The target is the peroxide operon regulator from Bacillota, a transcription factor that senses peroxide stress. The site combines a helical surface, rich in basic and polar side chains, with an acidic loop. The binder is a helical minibinder of 78 residues.

Target sequence: MDINKKSAEVLTRNNIKPSYQRVMIYSYLASNFIHPTAQQIYESLKGSILTLSKTTVYNTLRAFYKANLIREITIEENEIRYEFNMHDHGHFKCEQCGEIYDFKINNNYVNKDELSGFIITDKNVFFKGCCKNCLKKR

Starting binder sequence: GRELTEEELRAIIARLYARIDIYTAMQEELEDEGYTRENVRRMKELEAKMAVIWDRIFALGRELRRVIREAREREAAQ

Co-folded model of the target and the binder:
């Protein structure tokens, strides 16, 4: 699946109009395990997007932040850094009652060294077991 | 001049973000109307206004982080 098509679908689900520039910025953030500044995002993409302005980058990051797609890292006095905020849900299926529970996914699960040089187009977390309601009935 | 407190800096930054949100909504409305010569001109005007506001947001953000750091250093020295 094209990463840009997947990015456009995510933006649409979050009520963000998926313009070409917004899709490219989202795909850049989703594909990297770094914490870029807005300037670094701009410099990385201006060669690919001739009409890209810094203001467009800032406005797009604002939209992503409001939608909880990214976080701001403000440890450094001189710069704001951004990180991709994985709000994708994992799924737990109870094998006893069949109920499916959603939960938030923590990005720290992935060993980045083992996937170095790979292009990751999709991530899914799925658990199976017995839910606490079924355990209480035992 | 008088230095701004952490609370004053946060309030100013919040108001500037609110202005960005207003201008962004106006820009999106113009995009929905179409890329006529007049609408493109108006979108460029909004972009220029937002660029000034972003410069202020970043400068005030740097000041805010400095004020927070200095307050922590004073506490650590007690």
């Amino acid at each position: 699946m094209d990463i840009n098509k997947k990015s456009a679908e995510v933006l649409t689900r979050n009520n963000i109009k998926p313009s070409y520039q917004r899709v490219m910025i989202y795909s850049y953030l989703a594909s990297n395990f770094i914490h870029p500044t807005a300037q670094q995002i701009y410099e990385s993409l201006k060669g690919s997007i001739l009409t890209l302005s810094k203001t467009t980058v800032y406005n797009t990051l604002r939209a992503f932040y409001k939608a909880n797609l990214i976080r701001e890292i403000t440890i450094e006095e001189n710069e704001i850094r951004y990180e991709f905020n994985m709000h994708d849900h994992g799924h737990f299926k109870c094998e006893q009652c069949g109920e499916i529970y959603d939960f938030k996914i923590n990005n720290n699960y992935v060993n980045k060294d083992e996937l170095s040089g790979f292009i990751i187009t999709d991530k899914n977390v799925f658990f199976k077991g017995c839910c606490k309601n079924c355990l209480k009935k035992r | 001049g008088r230095e701004l407190t952490e609370e004053e800096l946060r309030a100013i930054i919040a108001r500037l973000y609110a202005r960005i949100d207003i201008y962004t909504a106006m820009q999106e409305e113009l995009e929905d109307e179409g890329y006529t010569r007049e609408n493109v001109r108006r979108m460029k005007e909004l972009e220029a206004k937002m660029a000034v506001i972003w410069d202020r947001i970043f400068a005030l953000g740097r000041e805010l982080r400095r004020v927070i750091r200095e307050a922590r250093e004073r506490e650590a020295a007690q």

In the starting design, binder helix 1 faces target K17, R22, R62 and K66. Helix 2 runs past target S53, T55, Y58 and N59 to the loop bearing E77 and N78. All structures and binding effects described here are computed predictions, not measurements. Each variant is made from, and compared with, the best design so far, called the working design.

## Variant 1: T24Q

Binder T24, in helix 1, only grazes target N59. For T24Q, predicted binding to the target is steady, and T24 stays. The glutamine rests against N59 and hydrogen-bonds to its backbone, but these contacts bring no evident benefit.

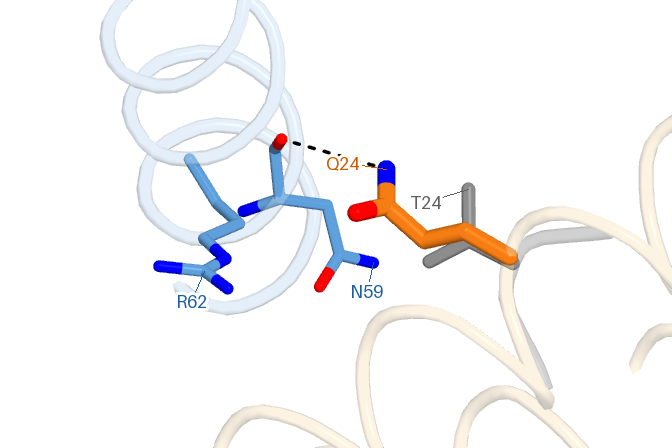
T24Q near target N59 and R62, with the old side chain in gray, the new one in orange and target residues in blue. These views use one predicted model apiece and draw its polar contacts as dashes; the discussion ignores those that don't recur across predictions.

## Variant 2: F58N

Binder F58, in helix 2, lies against target Y58. When F58N is tried, binding rises, per the model, and the mutation joins the working design. The asparagine keeps that contact and adds a hydrogen bond to Y58, which may outweigh the packing lost between binder D21 and target K66.

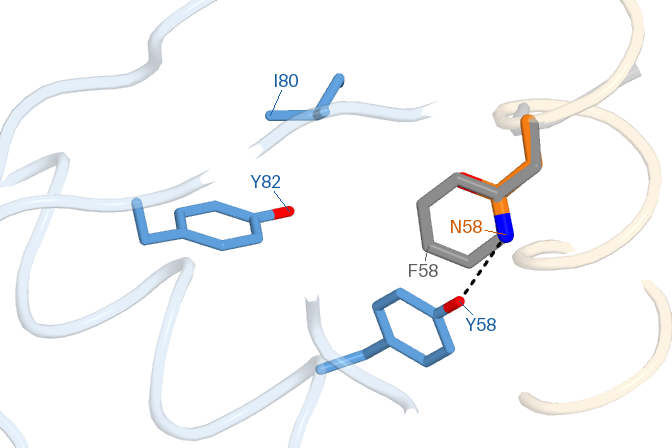
F58N with target Y58, I80 and Y82.

## Variant 3: R65Y

Binder R65, in helix 2, hydrogen-bonds to the backbone of target E77 and leans on E77 and I80. The R65Y variant seems, in the model, to bind less strongly than the working design, and is dropped. Tyrosine retains only the packing against E77, so the missing hydrogen bond, I80 contact or positive charge may account for the decline.

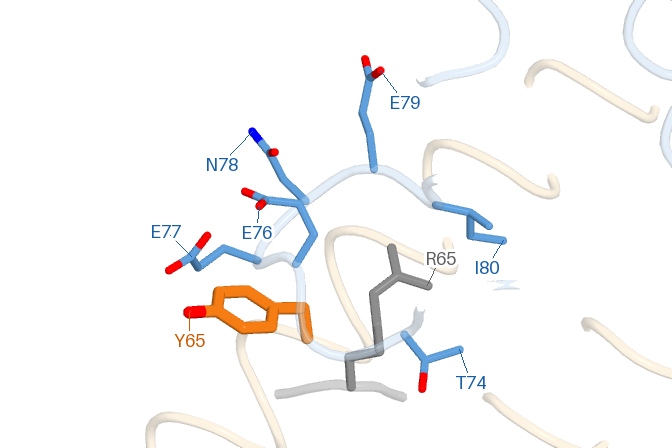
R65Y beside target T74 and E76 through I80.

## Variant 4: R65I

R65I puts a branched hydrocarbon in place of the same arginine, which reaches target E77 and I80. Its predicted affinity comes out far behind that of the working design. Isoleucine still touches E77, but its side chain cannot donate a hydrogen bond and is probably a poor match for an acidic loop.

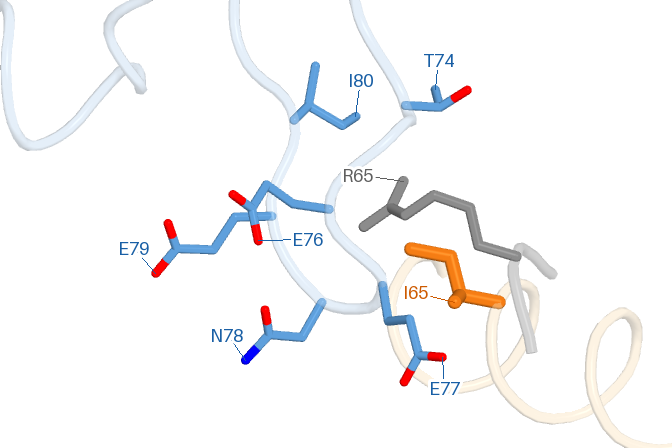
R65I with the target loop around E77.

## Variant 5: M50K

Binder M50, in helix 2, contacts target T55 in the working design. Swapping in M50K is predicted to leave a much weaker binder, and M50 stays. The variant cannot be placed reliably on the target, so its contacts are unknown. One possibility is that a charged amine is costly to bury here.

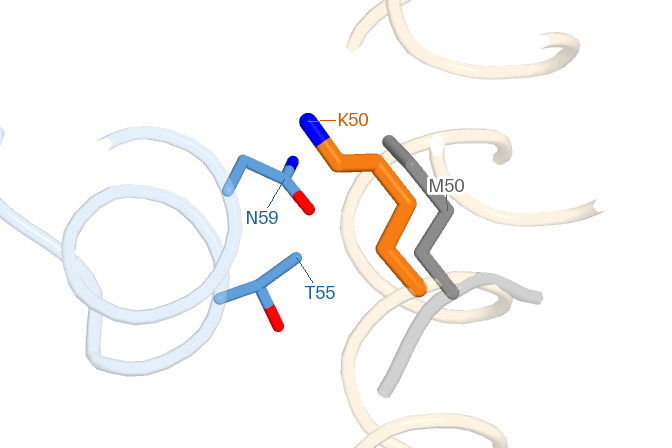
M50K laid onto the earlier design's pose, with target T55 and N59.

## Variant 6: R66Q

Binder R66, in helix 2, rests against target E77. Carrying R66Q, the binder is expected to bind about as well as the working design, which is kept. The glutamine makes no lasting target contact. Binder R65 gains a hydrogen bond to the backbone of target N78 while binder R62 loses its packing there, changes that may offset each other.

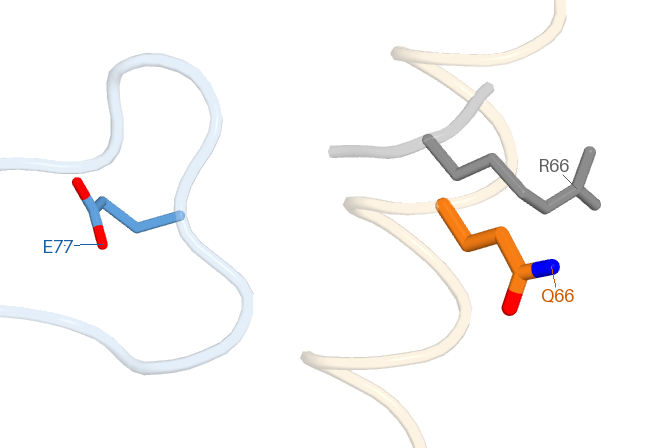
R66Q and target E77.

## Variant 7: R69N

Binder R69, in helix 2, forms a salt bridge with target E77. For R69N, computed binding is about level, and R69 is retained. Asparagine touches E77 and hydrogen-bonds to it, suggesting that a neutral polar partner can stand in for the charged one.

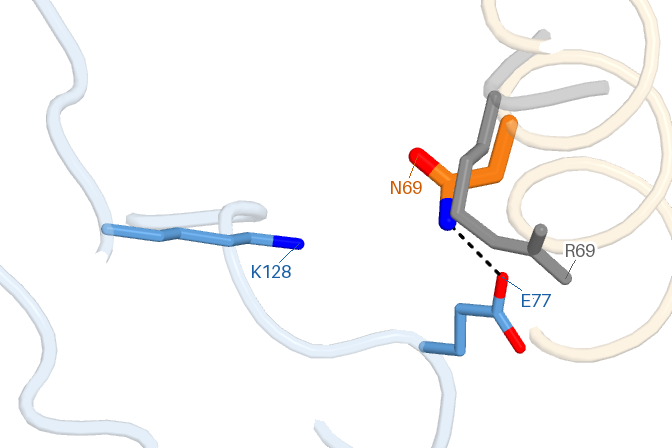
R69N with target E77 and K128.

## Variant 8: R65S

R65S shortens the binder side chain that spans target E77 and I80 and bonds to the E77 backbone. With this mutation, modelled binding drops sharply, so it is not kept. Serine only brushes target N78, and binder R69 loses its salt bridge to E77. Serine appears too short to hold the loop.

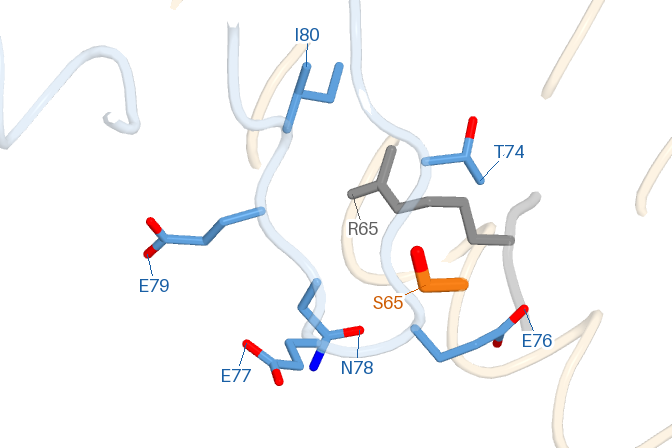
R65S alongside target E77, N78 and I80.

## Variant 9: R65L

R65L places leucine where the binder's arginine meets target I80 and the E77 backbone. By prediction, this variant binds far less strongly than the working design, which stands. Leucine lies against target E77, N78 and E79, but the backbone hydrogen bond is gone. Binder R62 also loses its packing against N78, and binder R69 its salt bridge to E77. Nonpolar contact apparently cannot make up for these losses.

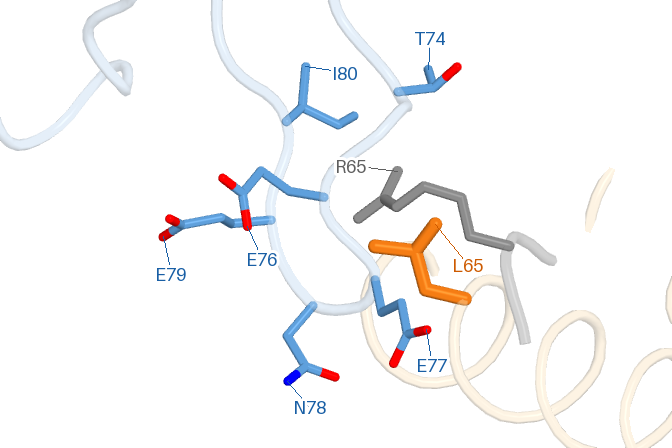
R65L near target E77, N78, E79 and I80.

## Variant 10: R69I

R69I replaces the binder arginine that pairs with the charge of target E77. Set against the working design, its predicted affinity comes out behind, and R69 stays. Isoleucine touches E77 without a polar bond. Since asparagine is tolerated, the position seems to need a hydrogen-bond donor more than a charge.

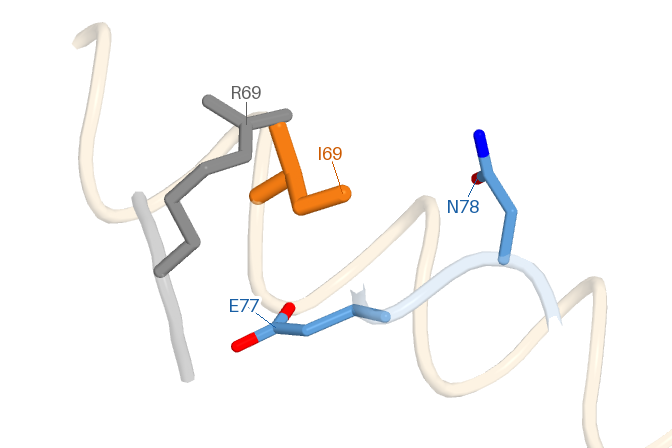
R69I with target E77 and N78.

## Variant 11: T24E

Binder T24 makes only glancing contact with target N59. Swapping in T24E is expected to leave a weaker binder, and it is not adopted. Glutamate gains a salt bridge to target R22 and packs against N59, so the contacts do not explain the loss. As glutamine is tolerated, the charge may be responsible, perhaps through repulsion from binder D21 and E28.

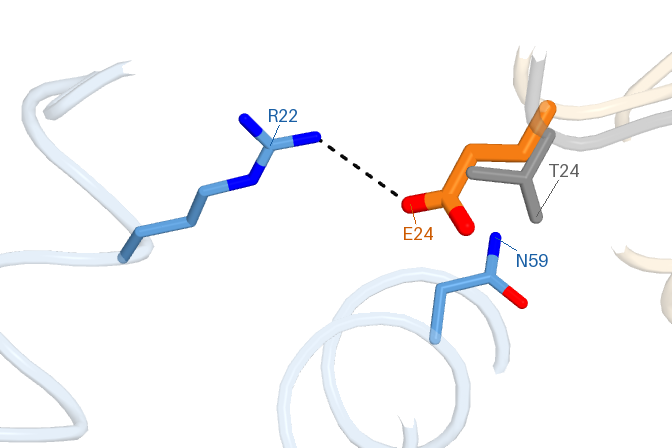
T24E with target R22 and N59.

## Variant 12: R65H

R65H substitutes histidine for the binder arginine engaging target E77 and I80. Carrying it, the binder is predicted to be much weaker than the working design, and R65 remains. Histidine scarcely reaches E77, and binder R69 loses its salt bridge, although binder D21 regains packing against target K66. The shorter, mostly neutral side chain probably lacks the necessary reach and charge.

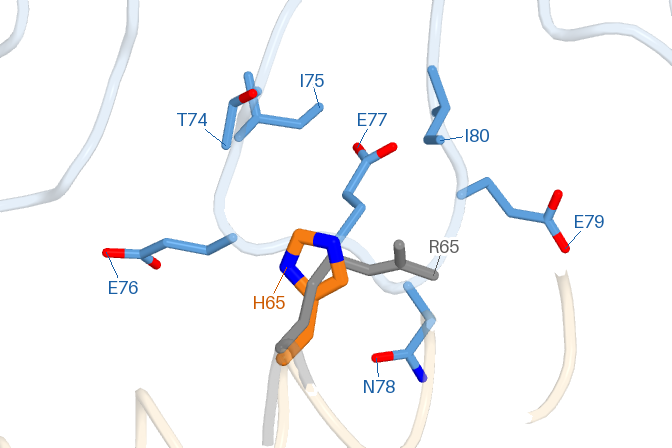
R65H beside target T74 through I80.

## Variant 13: Y17K

Binder Y17, in helix 1, lies against target R62. For Y17K, predicted binding is higher, and the mutation is carried forward with F58N. Lysine still packs against target R62, bringing like charges together, so this contact does not readily explain the gain. Binder D21 recovers its packing against target K66, and nearby target E72 might ease the repulsion, though no salt bridge to it is seen.

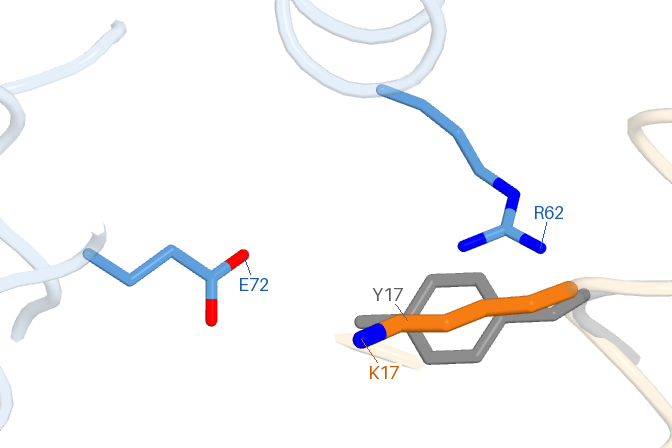
Y17K with target R62 and E72.

## Variant 14: M50Q

In the current working design, binder M50 rests against target N59. When M50Q is tried, modelled binding rises, and the mutation is adopted. Glutamine replaces the packing with a hydrogen bond to N59. A neutral amide plausibly suits this polar patch better than methionine, without the charge that lysine brings.

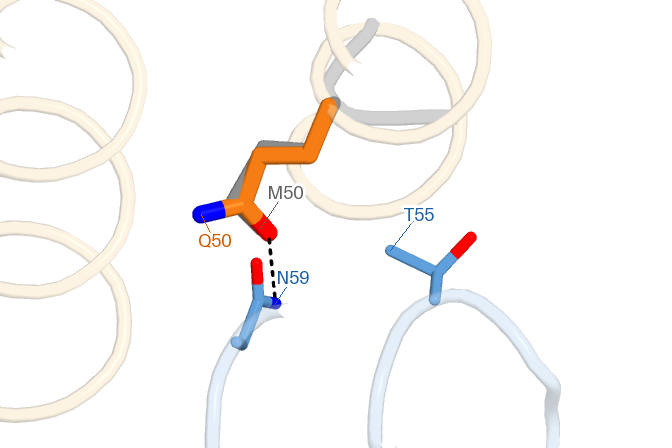
M50Q with target T55 and N59.

## Variant 15: W54F

Binder W54, in helix 2, sits against target Y58 and R62 and hydrogen-bonds to target N59. In the model, the W54F variant seems to bind far less strongly than the working design, and W54 stays. No dependable bound arrangement emerges. Phenylalanine is smaller and lacks the indole NH, so lost surface, the lost hydrogen bond or both may be responsible.

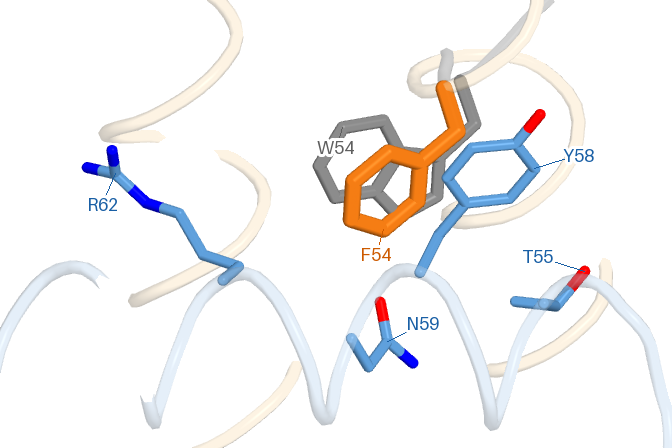
W54F laid onto the earlier design's pose, with target T55, Y58, N59 and R62.

## Variant 16: T24E

T24E recurs in the updated working design, where binder T24 lightly touches target R22 and N59. Its computed affinity comes out far behind, and threonine is retained. Glutamate again bridges to R22 and contacts N59. Binder Q50 gains packing against target T55, while binder D21 loses it against target K66. An acid here may unsettle its neighbours, but the contacts do not clearly explain so large a drop.

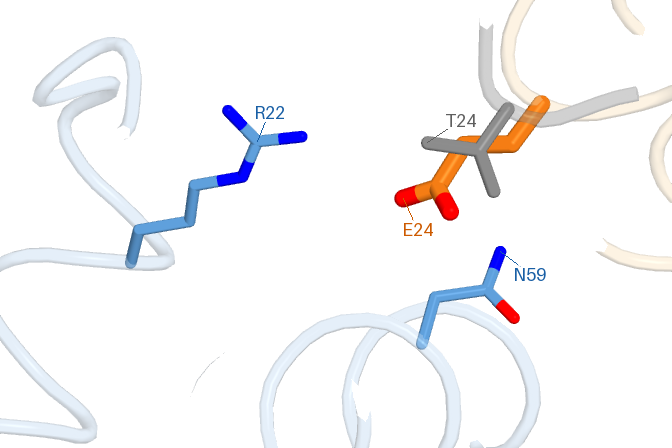
T24E in the updated design, with target R22 and N59.

## Final design and target preferences

The best design is Y17K+M50Q+F58N. It is predicted to bind far better than the starting design, and its interface is modelled with confidence.

Final binder sequence: GRELTEEELRAIIARLKARIDIYTAMQEELEDEGYTRENVRRMKELEAKQAVIWDRINALGRELRRVIREAREREAAQ

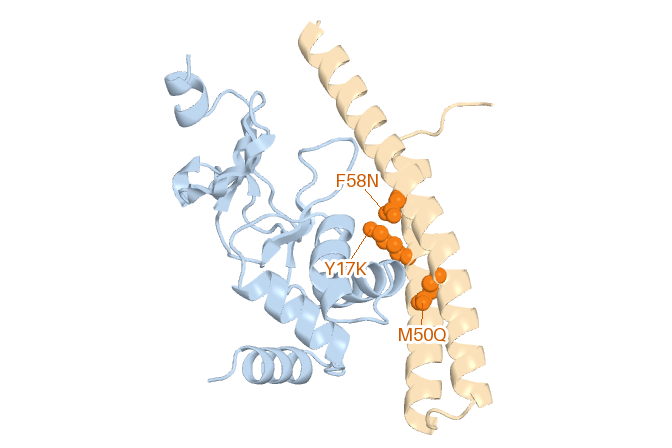
The final complex, with the target in pale blue, the binder in pale orange and side chains that differ from the start as orange spheres.

The predictions favor an interface anchored by binder W54, against target Y58, N59 and R62, and by binder R65, which hydrogen-bonds to the backbone of target E76 and E77 and contacts I80. Neutral amides are preferred at binder positions 50 and 58, where they bond to target N59 and Y58, respectively. Binder position 69 appears to need a hydrogen-bond donor for target E77. Lysine is favored over tyrosine at binder position 17, for uncertain reasons, while positions 24 and 66 accept glutamine without gain.

Binder D21 pairs with target R62 and K66, binder E28 with target R22, and binder D32 with target K17, while binder E47 hydrogen-bonds to target S53. No variant tests these positions. The predictions argue against glutamate at binder position 24, lysine at 50, phenylalanine at 54, isoleucine at 69 and every replacement tried for R65.